The target was a PTS EIIA type-4 domain-containing protein from Alcaligenaceae, possibly represented here by a single domain. Its binding site consisted of helical segments and their adjoining loops.

Target sequence: MTTLALIAHTPLASALSECAQHVLGQIDNYVFFDIEPDVDPESKAQELIAQLKSMLGPDQQVLILADLGGATPANIGARVVRQLQDAGVKAHILSGTNACMLLNAVRYRDQPMEQLCQSIFEGGKKGMKCVDLAPND

The starting design was a 71-residue minibinder: SNLTPRQRIARAERTLRRGVREGLATQDDLNIFLELMEQGQGTEETLESAARFAERFVANALRRGRERRAQ

Here is the predicted structure of the unmutated complex.
């Protein structure tokens, strides 16, 4: 079972979370952080670590989803992943998150980390398409 | 039940389609469901996850439909 986190620029994390929860209802073992421009990255990283650790069971792994690679939310997430790994927790971070990636993270959260990450990436890519305008849609 | 994961997904789709006909779910619910099923990998390793996801989706769509009727 994977504990999930979404970290993104305000208000994207809460907005994507509302979209996913509309579709799936309440998502367990899940937190999201909207990041403001003036955030202290280390302080926010410690806040996220504390929340994630409060949800972790002995066999659980952590996956963080971020909006833009190289930006502050993703860098905070990467900092969190490194610190979790140093503490012996299996953890990864993915960026470029869209709605389909978040939904597939919930769908495949029981999978091993490598399979989970690949399934999220493939699902996100499959959701990116030129919309078919068939007559009976 | 002794249904396979694939049979559970098919039942979930039938249940959702019935919900749409009966006004317990929306066409948007069905469209989202079909899109998400299309994104699935369909491998044996992922089928149980896909079946649970499909069942959860449909249960939530019908719950939302019941809440709309109660308003």
């Amino acid at each position: 079972m994977t504990t999930l986190a979404l970290i993104a620029h305000t208000p994207l994390a809460s907005a994507l979370s509302e979209c996913a929860q509309h579709v799936l209802g309440q998502i367990d073992n899940y937190v999201f952080f909207d990041i403001e421009p003036d955030v202290d990255p280390e302080s926010k990283a410690q806040e996220l670590i504390a929340q994630l650790k409060s949800m972790l069971g002995p066999d659980q792994q952590v996956l963080i989803l971020a909006d833009l690679g190289g930006a502050t939310p993703a860098n905070i997430g990467a900092r969190v992943v490194r610190q979790l790994q140093d503490a012996g927790v299996k953890a990864h971070i993915l960026s470029g998150t869209n709605a389909c990636m978040l939904l597939n993270a919930v769908r495949y959260r029981d999978q091993p980390m490598e399979q989970l990450c690949q399934s999220i990436f493939e699902g996100g890519k499959k959701g990116m398409k030129c919309v078919d305008l068939a007559p009976n849609d | 039940s002794n249904l396979t994961p694939r049979q559970r997904i098919a039942r979930a789709e039938r249940t959702l389609r019935r919900g749409v006909r009966e006004g317990l779910a929306t066409q948007d619910d069905l469209n989202i469901f079909l899109e998400l099923m299309e994104q699935g990998q369909g491998t044996e390793e992922t089928l149980e996850s896909a079946a649970r996801f499909a069942e959860r989706f449909v249960a939530n769509a019908l719950r939302r439909g019941r809440e709309r009727r109660a308003q």

The site spanned target residues Gln21 to Ile27 and parts of the stretch from Cys100 to Lys129. The binder faced it with helices 2 and 3 and the loop between them. Each step introduced substitutions into the running best binder and was compared with it. All structures and binding outcomes below were computed, and none was measured.

## Step 1: position 64

The substitution p.Arg64Lys replaced a helix 3 arginine that lay against target His22 and hydrogen-bonded to its backbone. Predicted affinity seemed to stay about where it was, and Arg64 was retained. Lysine kept the hydrogen bond without the packing, suggesting that another long, positive side chain could serve.

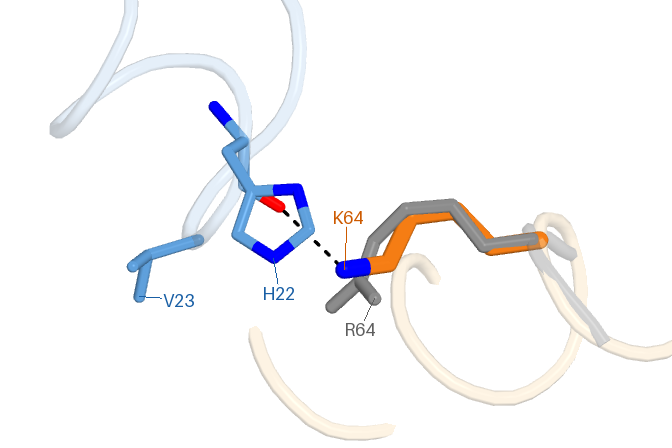
The p.Arg64Lys site beside target His22 and Val23, with the old side chain gray, the new one orange and target residues blue. In every panel, a dashed line is a polar contact in that particular model; the description keeps to bonds found in a majority of the models.

## Step 2: positions 46, 60 and 64

In helix 3, p.Thr46His, p.Asn60Phe and p.Arg64Ser were combined. Thr46 had touched target Tyr108, Asn60 had hydrogen-bonded to the target backbone at His22 and Val23, and Arg64 had engaged His22. The computed effect on binding was unfavorable, and the variant was dropped. It could not be placed reliably on the target; phenylalanine's inability to supply Asn60's hydrogen bonds was one possible cause.

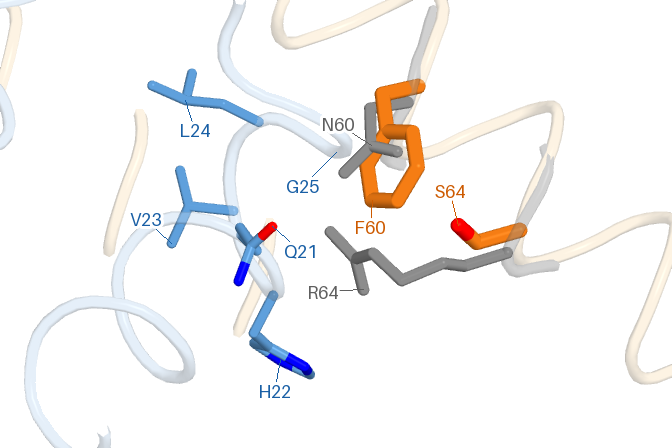
Substitutions p.Asn60Phe and p.Arg64Ser with target Gln21 to Gly25.

## Step 3: positions 39, 41 and 57

This step joined p.Gln39Ile in helix 2, p.Gln41Ser in the loop and p.Phe57Leu in helix 3. On the target, Gln39 had contacted Cys100, Asn104, Gly123 and Lys126; Gln41 had hydrogen-bonded to Tyr108, Gln115, Ser119 and Glu122; and Phe57 had covered Val23. The binder was predicted to bind tighter and became the running best. Ile39 kept the same neighbours, Ser41 held only Tyr108, and Leu57 grazed Val23 and Leu24. Burying a nonpolar side chain near Cys100 may have helped, although no substitution was isolated.

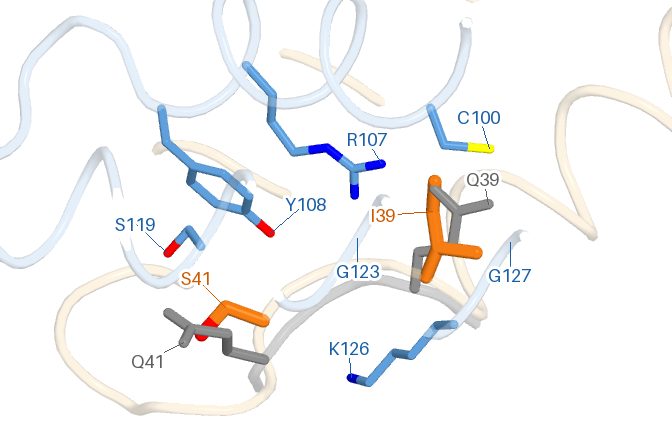
Substitutions p.Gln39Ile and p.Gln41Ser with target Cys100, Tyr108, Ser119 and Lys126.

## Step 4: position 36

In helix 2, p.Leu36Trp replaced a leucine that rested on target Leu103 and made a backbone hydrogen bond with Arg107. Modelled engagement of the target waned sharply, so Leu36 stayed. No dependable binding arrangement emerged, perhaps because the indole ring was too large for the space.

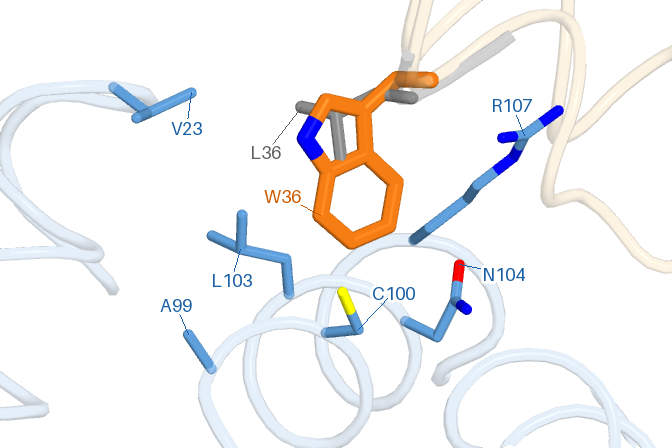
The p.Leu36Trp site among target Val23, Cys100, Leu103 and Arg107.

## Step 5: position 64

The change was p.Arg64Gln, at an arginine lying against target His22. The predicted hold was looser, and the change was discarded. Glutamine hydrogen-bonded to the His22 backbone, as the tolerated lysine had, which pointed to the missing positive charge as a likely cause.

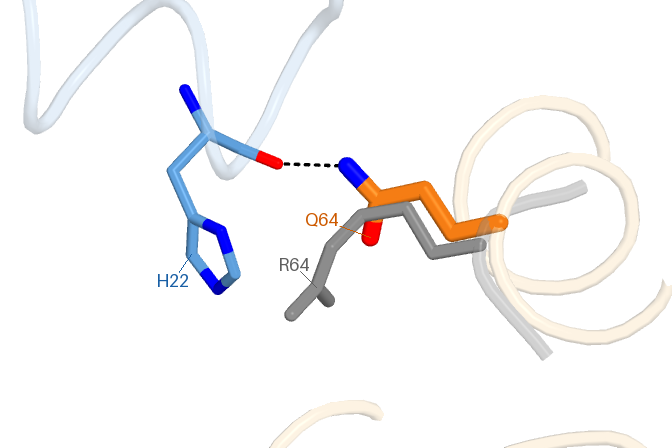
The p.Arg64Gln site beside target His22.

## Step 6: position 50

In helix 3, p.Ala50Asp replaced an alanine that scarcely reached target Arg107. It appeared to leave predicted affinity far higher, and was carried forward. Asp50 formed a salt bridge with Arg107 and both hydrogen-bonded to and packed against Tyr108. A short carboxylate probably suited this spot because it could engage the neighbouring cation and hydrogen-bond donor together.

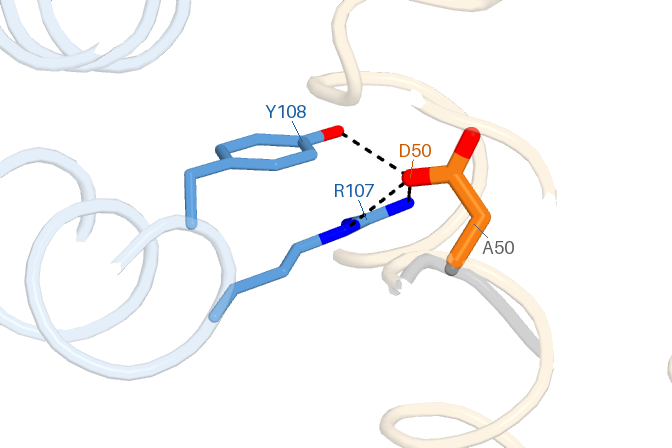
The p.Ala50Asp site with target Arg107 and Tyr108.

## Step 7: position 41

The loop substitution p.Ser41Asp replaced a serine hydrogen-bonded to target Tyr108 and Ser119. Its computed effect on binding was essentially null, and Ser41 remained. Aspartate preserved both bonds and added some packing, suggesting that its charge mattered little here.

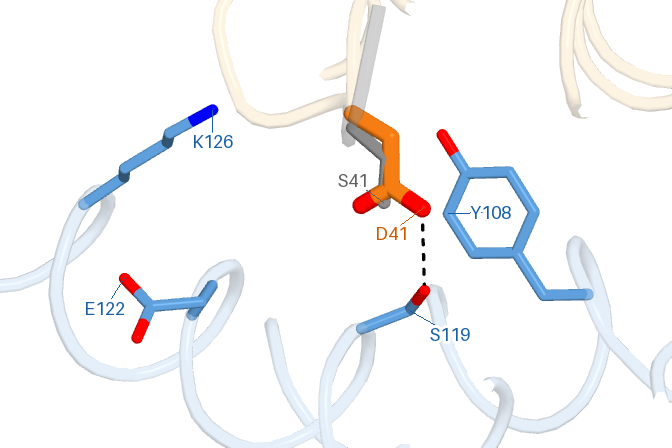
The p.Ser41Asp site with target Tyr108, Ser119, Glu122 and Lys126.

## Step 8: positions 53, 56 and 60

Helix 3 received p.Phe53Trp, p.Arg56Lys and p.Asn60Asp. Phe53 had lain against target Leu24 and Arg107, while the target backbone had bonded to Arg56 at Leu24 and Gln26, and to Asn60 at His22 and Val23. Afterwards the binder was expected to bind far more loosely, and was set aside. Trp53 additionally reached target Val106, but Lys56 lost Gln26, Asp60 made no lasting contact, and Arg64 released His22. Disruption of these backbone bonds plausibly outweighed the extra packing, since aspartate cannot donate to carbonyls as asparagine can.

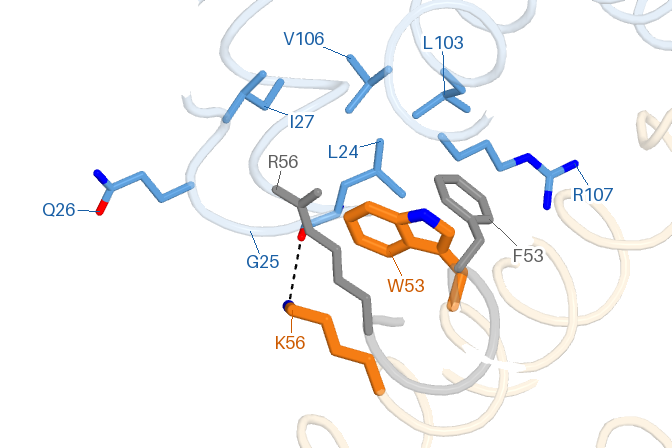
Substitutions p.Phe53Trp and p.Arg56Lys with target Leu24, Gln26, Val106 and Arg107.

## Step 9: positions 39, 45 and 49

Next came p.Ile39Lys, with p.Glu45Gly and p.Ser49Thr in helix 3. Ile39 had packed against target Cys100, Gly123 and Lys126, Glu45 had brushed Gln111, and Ser49 had contacted Tyr108 and Gln111. Predicted engagement fell steeply, leaving the running best unchanged. Lys39 only skimmed Lys126, Gly45 had no stable partner, and Thr49 lay against Arg107 and Tyr108 without the Gln111 bond. Repulsion from target Lys126, or a helix loosened by glycine, could have contributed.

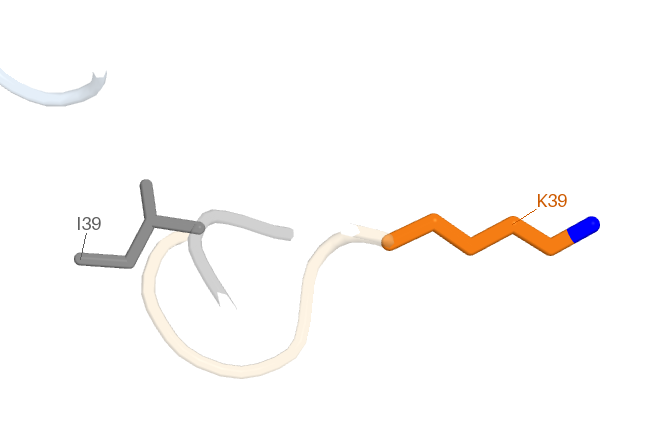
The p.Ile39Lys site, with the old binder laid onto the new pose and no target residue near enough to draw.

## Step 10: position 37

The change in helix 2 was p.Met37Leu, at a residue in marginal contact with target Arg107. The modelled hold was neither appreciably tighter nor looser, and Met37 was kept. Leucine was equally peripheral, which probably explained the indifference.

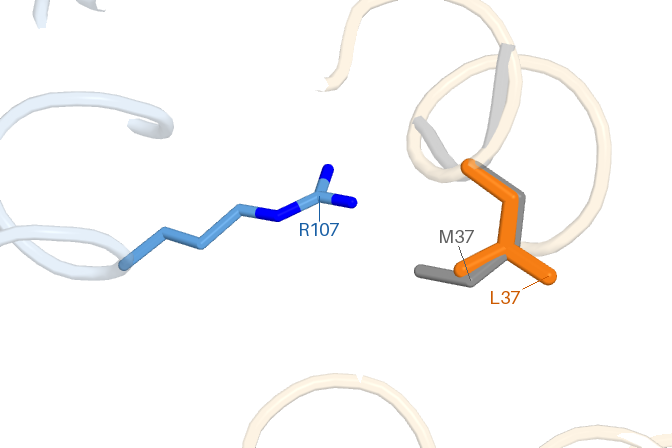
The p.Met37Leu site beside target Arg107.

## Step 11: positions 39, 41 and 64

Substitutions p.Ile39Gln, p.Ser41Asn and p.Arg64Lys altered residues touching, respectively, the target's Cys100 patch, Tyr108 and Ser119, and His22. They seemed to leave predicted affinity much as before, and were not adopted. Gln39 and Asn41 kept their predecessors' partners, and Lys64 kept the backbone bond. Barring compensation among the three, glutamine could apparently stand in for Ile39, cautioning against crediting isoleucine alone for step 3.

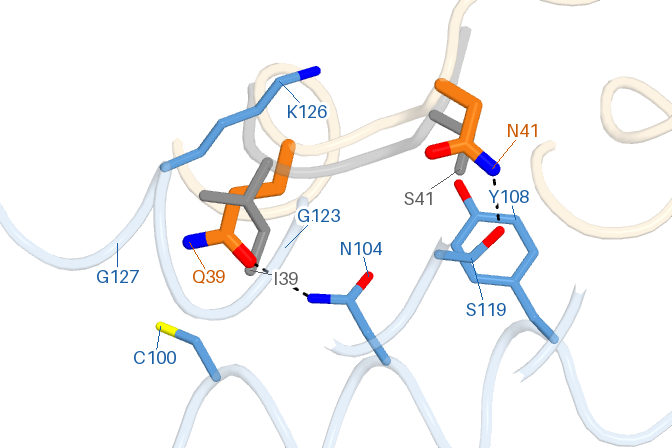
Substitutions p.Ile39Gln and p.Ser41Asn with target Cys100, Asn104, Tyr108 and Ser119.

## Step 12: position 50

With p.Asp50Tyr, the binder exchanged the carboxylate that engaged target Arg107 and Tyr108 for an aromatic ring. The computed effect on binding was strongly unfavorable, so Asp50 remained. Tyrosine made only glancing contact with either partner, supporting the inference that this position benefited from a compact acid.

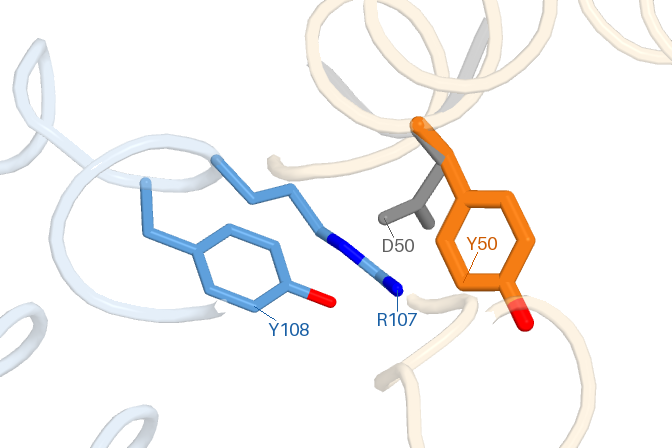
The p.Asp50Tyr site with target Arg107 and Tyr108.

## Step 13: positions 39, 40 and 57

This step combined p.Ile39Asn, p.Gly40Asp and p.Leu57Tyr. Ile39 had occupied the target's Cys100 patch, loop residue Gly40 had made a backbone hydrogen bond with Lys126, and Leu57 had grazed Val23 and Leu24. The binder was predicted to bind much more loosely and was discarded. Asp40 formed a salt bridge with Lys126 and Tyr57 met Val23, but Asn39 disengaged, as did binder Ile32 from Val23, and Ser41 lost its hydrogen bonds. Poorer filling at position 39 or a distorted loop may have been responsible.

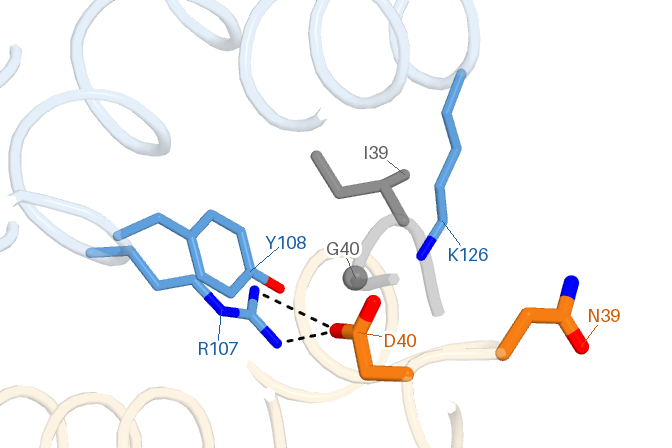
Substitutions p.Ile39Asn and p.Gly40Asp with target Arg107, Tyr108 and Lys126, the old binder laid onto the new pose.

## Step 14: positions 32, 40 and 46

Substitutions p.Ile32Phe in helix 2, p.Gly40Trp and p.Thr46Trp replaced residues touching target Val23, Lys126 and Tyr108, respectively. Modelled engagement waned greatly, and none was kept. Phe32 still met Val23, but both tryptophans made only faint contacts, and hydrogen bonds to target Asn104 and Ser119 disappeared. The added bulk possibly prevented the loop from seating.

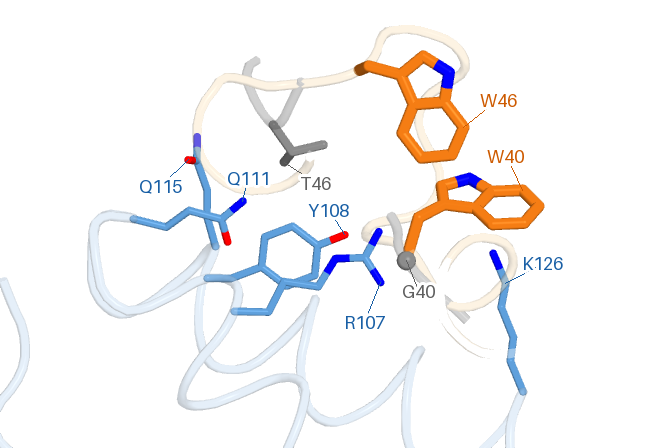
Substitutions p.Gly40Trp and p.Thr46Trp with target Arg107, Tyr108, Gln111 and Lys126.

## Step 15: positions 41, 49 and 57

The changes were p.Ser41Gln, p.Ser49Leu and p.Leu57Val. Ser41 had bonded to target Tyr108 and Ser119, Ser49 had touched Tyr108 and bonded to Gln111, and Leu57 had hardly reached Val23 and Leu24. The predicted hold was tighter, making this the running best. Gln41 packed against Tyr108 and Ser119, Leu49 against Tyr108 and Gln111, and Val57 against Val23, while binder Phe53 gained target Leu103. Broader packing presumably outweighed the lost hydrogen bonds, though the credit could not be divided.

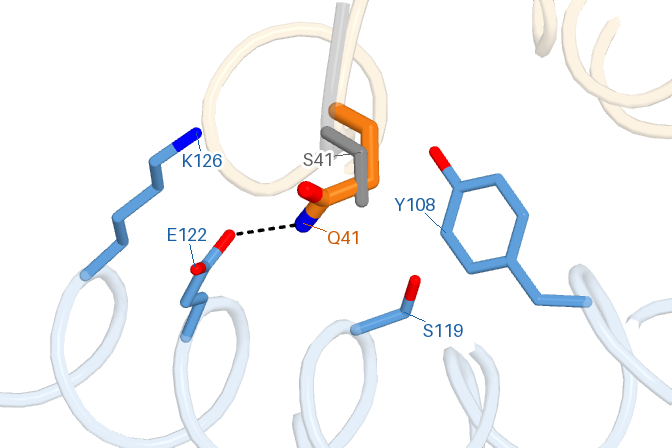
The p.Ser41Gln site with target Tyr108, Ser119, Glu122 and Lys126.

## Step 16: positions 39, 40 and 64

Here p.Ile39Phe, p.Gly40Asp and p.Arg64Gln replaced residues contacting the target's Cys100 patch, Lys126 and His22, respectively. They appeared to leave predicted affinity lower, and were dropped. Phe39 lost Cys100, Asp40 found no consistent partner, and Gln64 kept only the backbone bond. Because p.Arg64Gln had been unfavorable alone, it probably contributed.

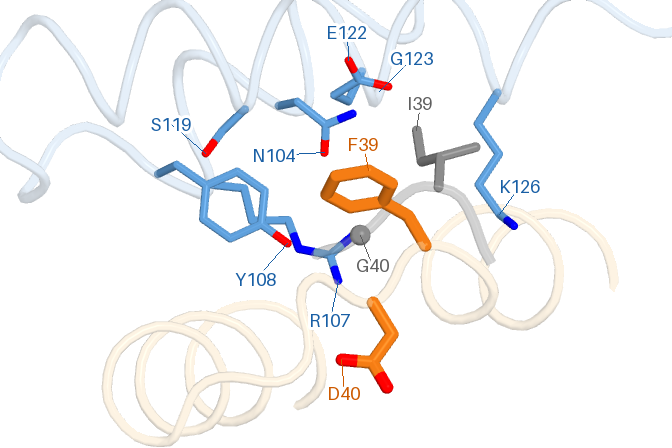
Substitutions p.Ile39Phe and p.Gly40Asp with target Asn104, Arg107, Tyr108 and Lys126.

## Step 17: positions 39, 41 and 64

Substitutions p.Ile39Trp, p.Gln41Ile and p.Arg64Leu altered the residues facing the target's Cys100 patch, Tyr108 and Ser119, and His22. The computed effect on binding was unfavorable, and the running best stood. Trp39 added target Leu103 and Gly127, and Ile41 added Glu122, but Leu64 almost lost His22. The extra packing may not have offset losing the charge and hydrogen bond at position 64.

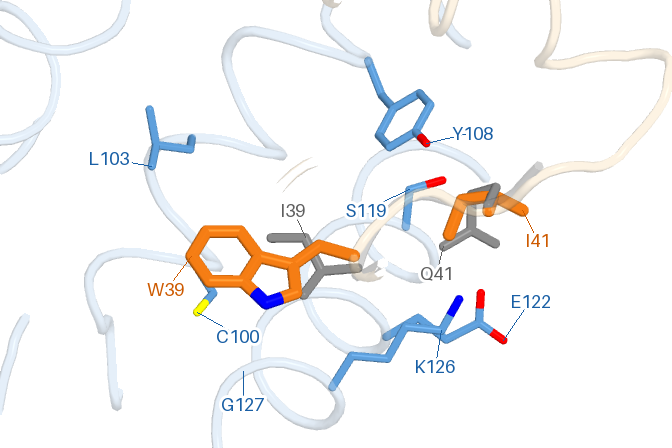
Substitutions p.Ile39Trp and p.Gln41Ile with target Cys100, Leu103, Tyr108 and Glu122.

## The resulting design

The best design overall came from step 15: SNLTPRQRIARAERTLRRGVREGLATQDDLNIFLELMEIGQGTEETLELDARFAERVVANALRRGRERRAQ

It differed from the start by p.Gln39Ile, p.Ser49Leu, p.Ala50Asp and p.Phe57Val. Its predicted binding was far better, and its interface was modelled with confidence.

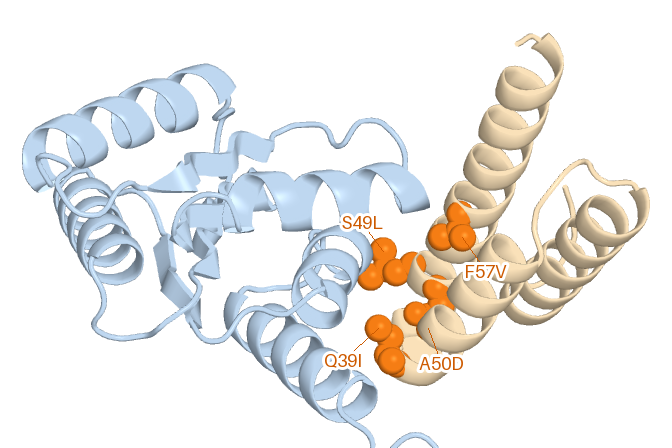
The whole final complex, with the target pale blue, the binder pale orange and side chains differing from the start as orange spheres.

## What the target wanted from a binder

The predictions most clearly favored aspartate at binder position 50, facing target Arg107 and Tyr108. They also favored leucine over tryptophan at 36, against target Leu103, and arginine or lysine at 64, beside target His22.

Combined substitutions gave less direct support for isoleucine or glutamine at 39, glycine at 40, and Arg56 and Asn60 as donors to the target backbone. The preferred binder packed Thr46 and Leu49 around target Tyr108, and nonpolar Ile32, Phe53 and Val57 over target Val23 and Leu24. Position 41 accepted several polar residues, and 37 accepted leucine.

The predictions disfavored tyrosine at 50, uncharged residues at 64, and combinations that enlarged Gly40, removed Asn60, or placed lysine, asparagine or an aromatic ring at 39, even when new contacts formed.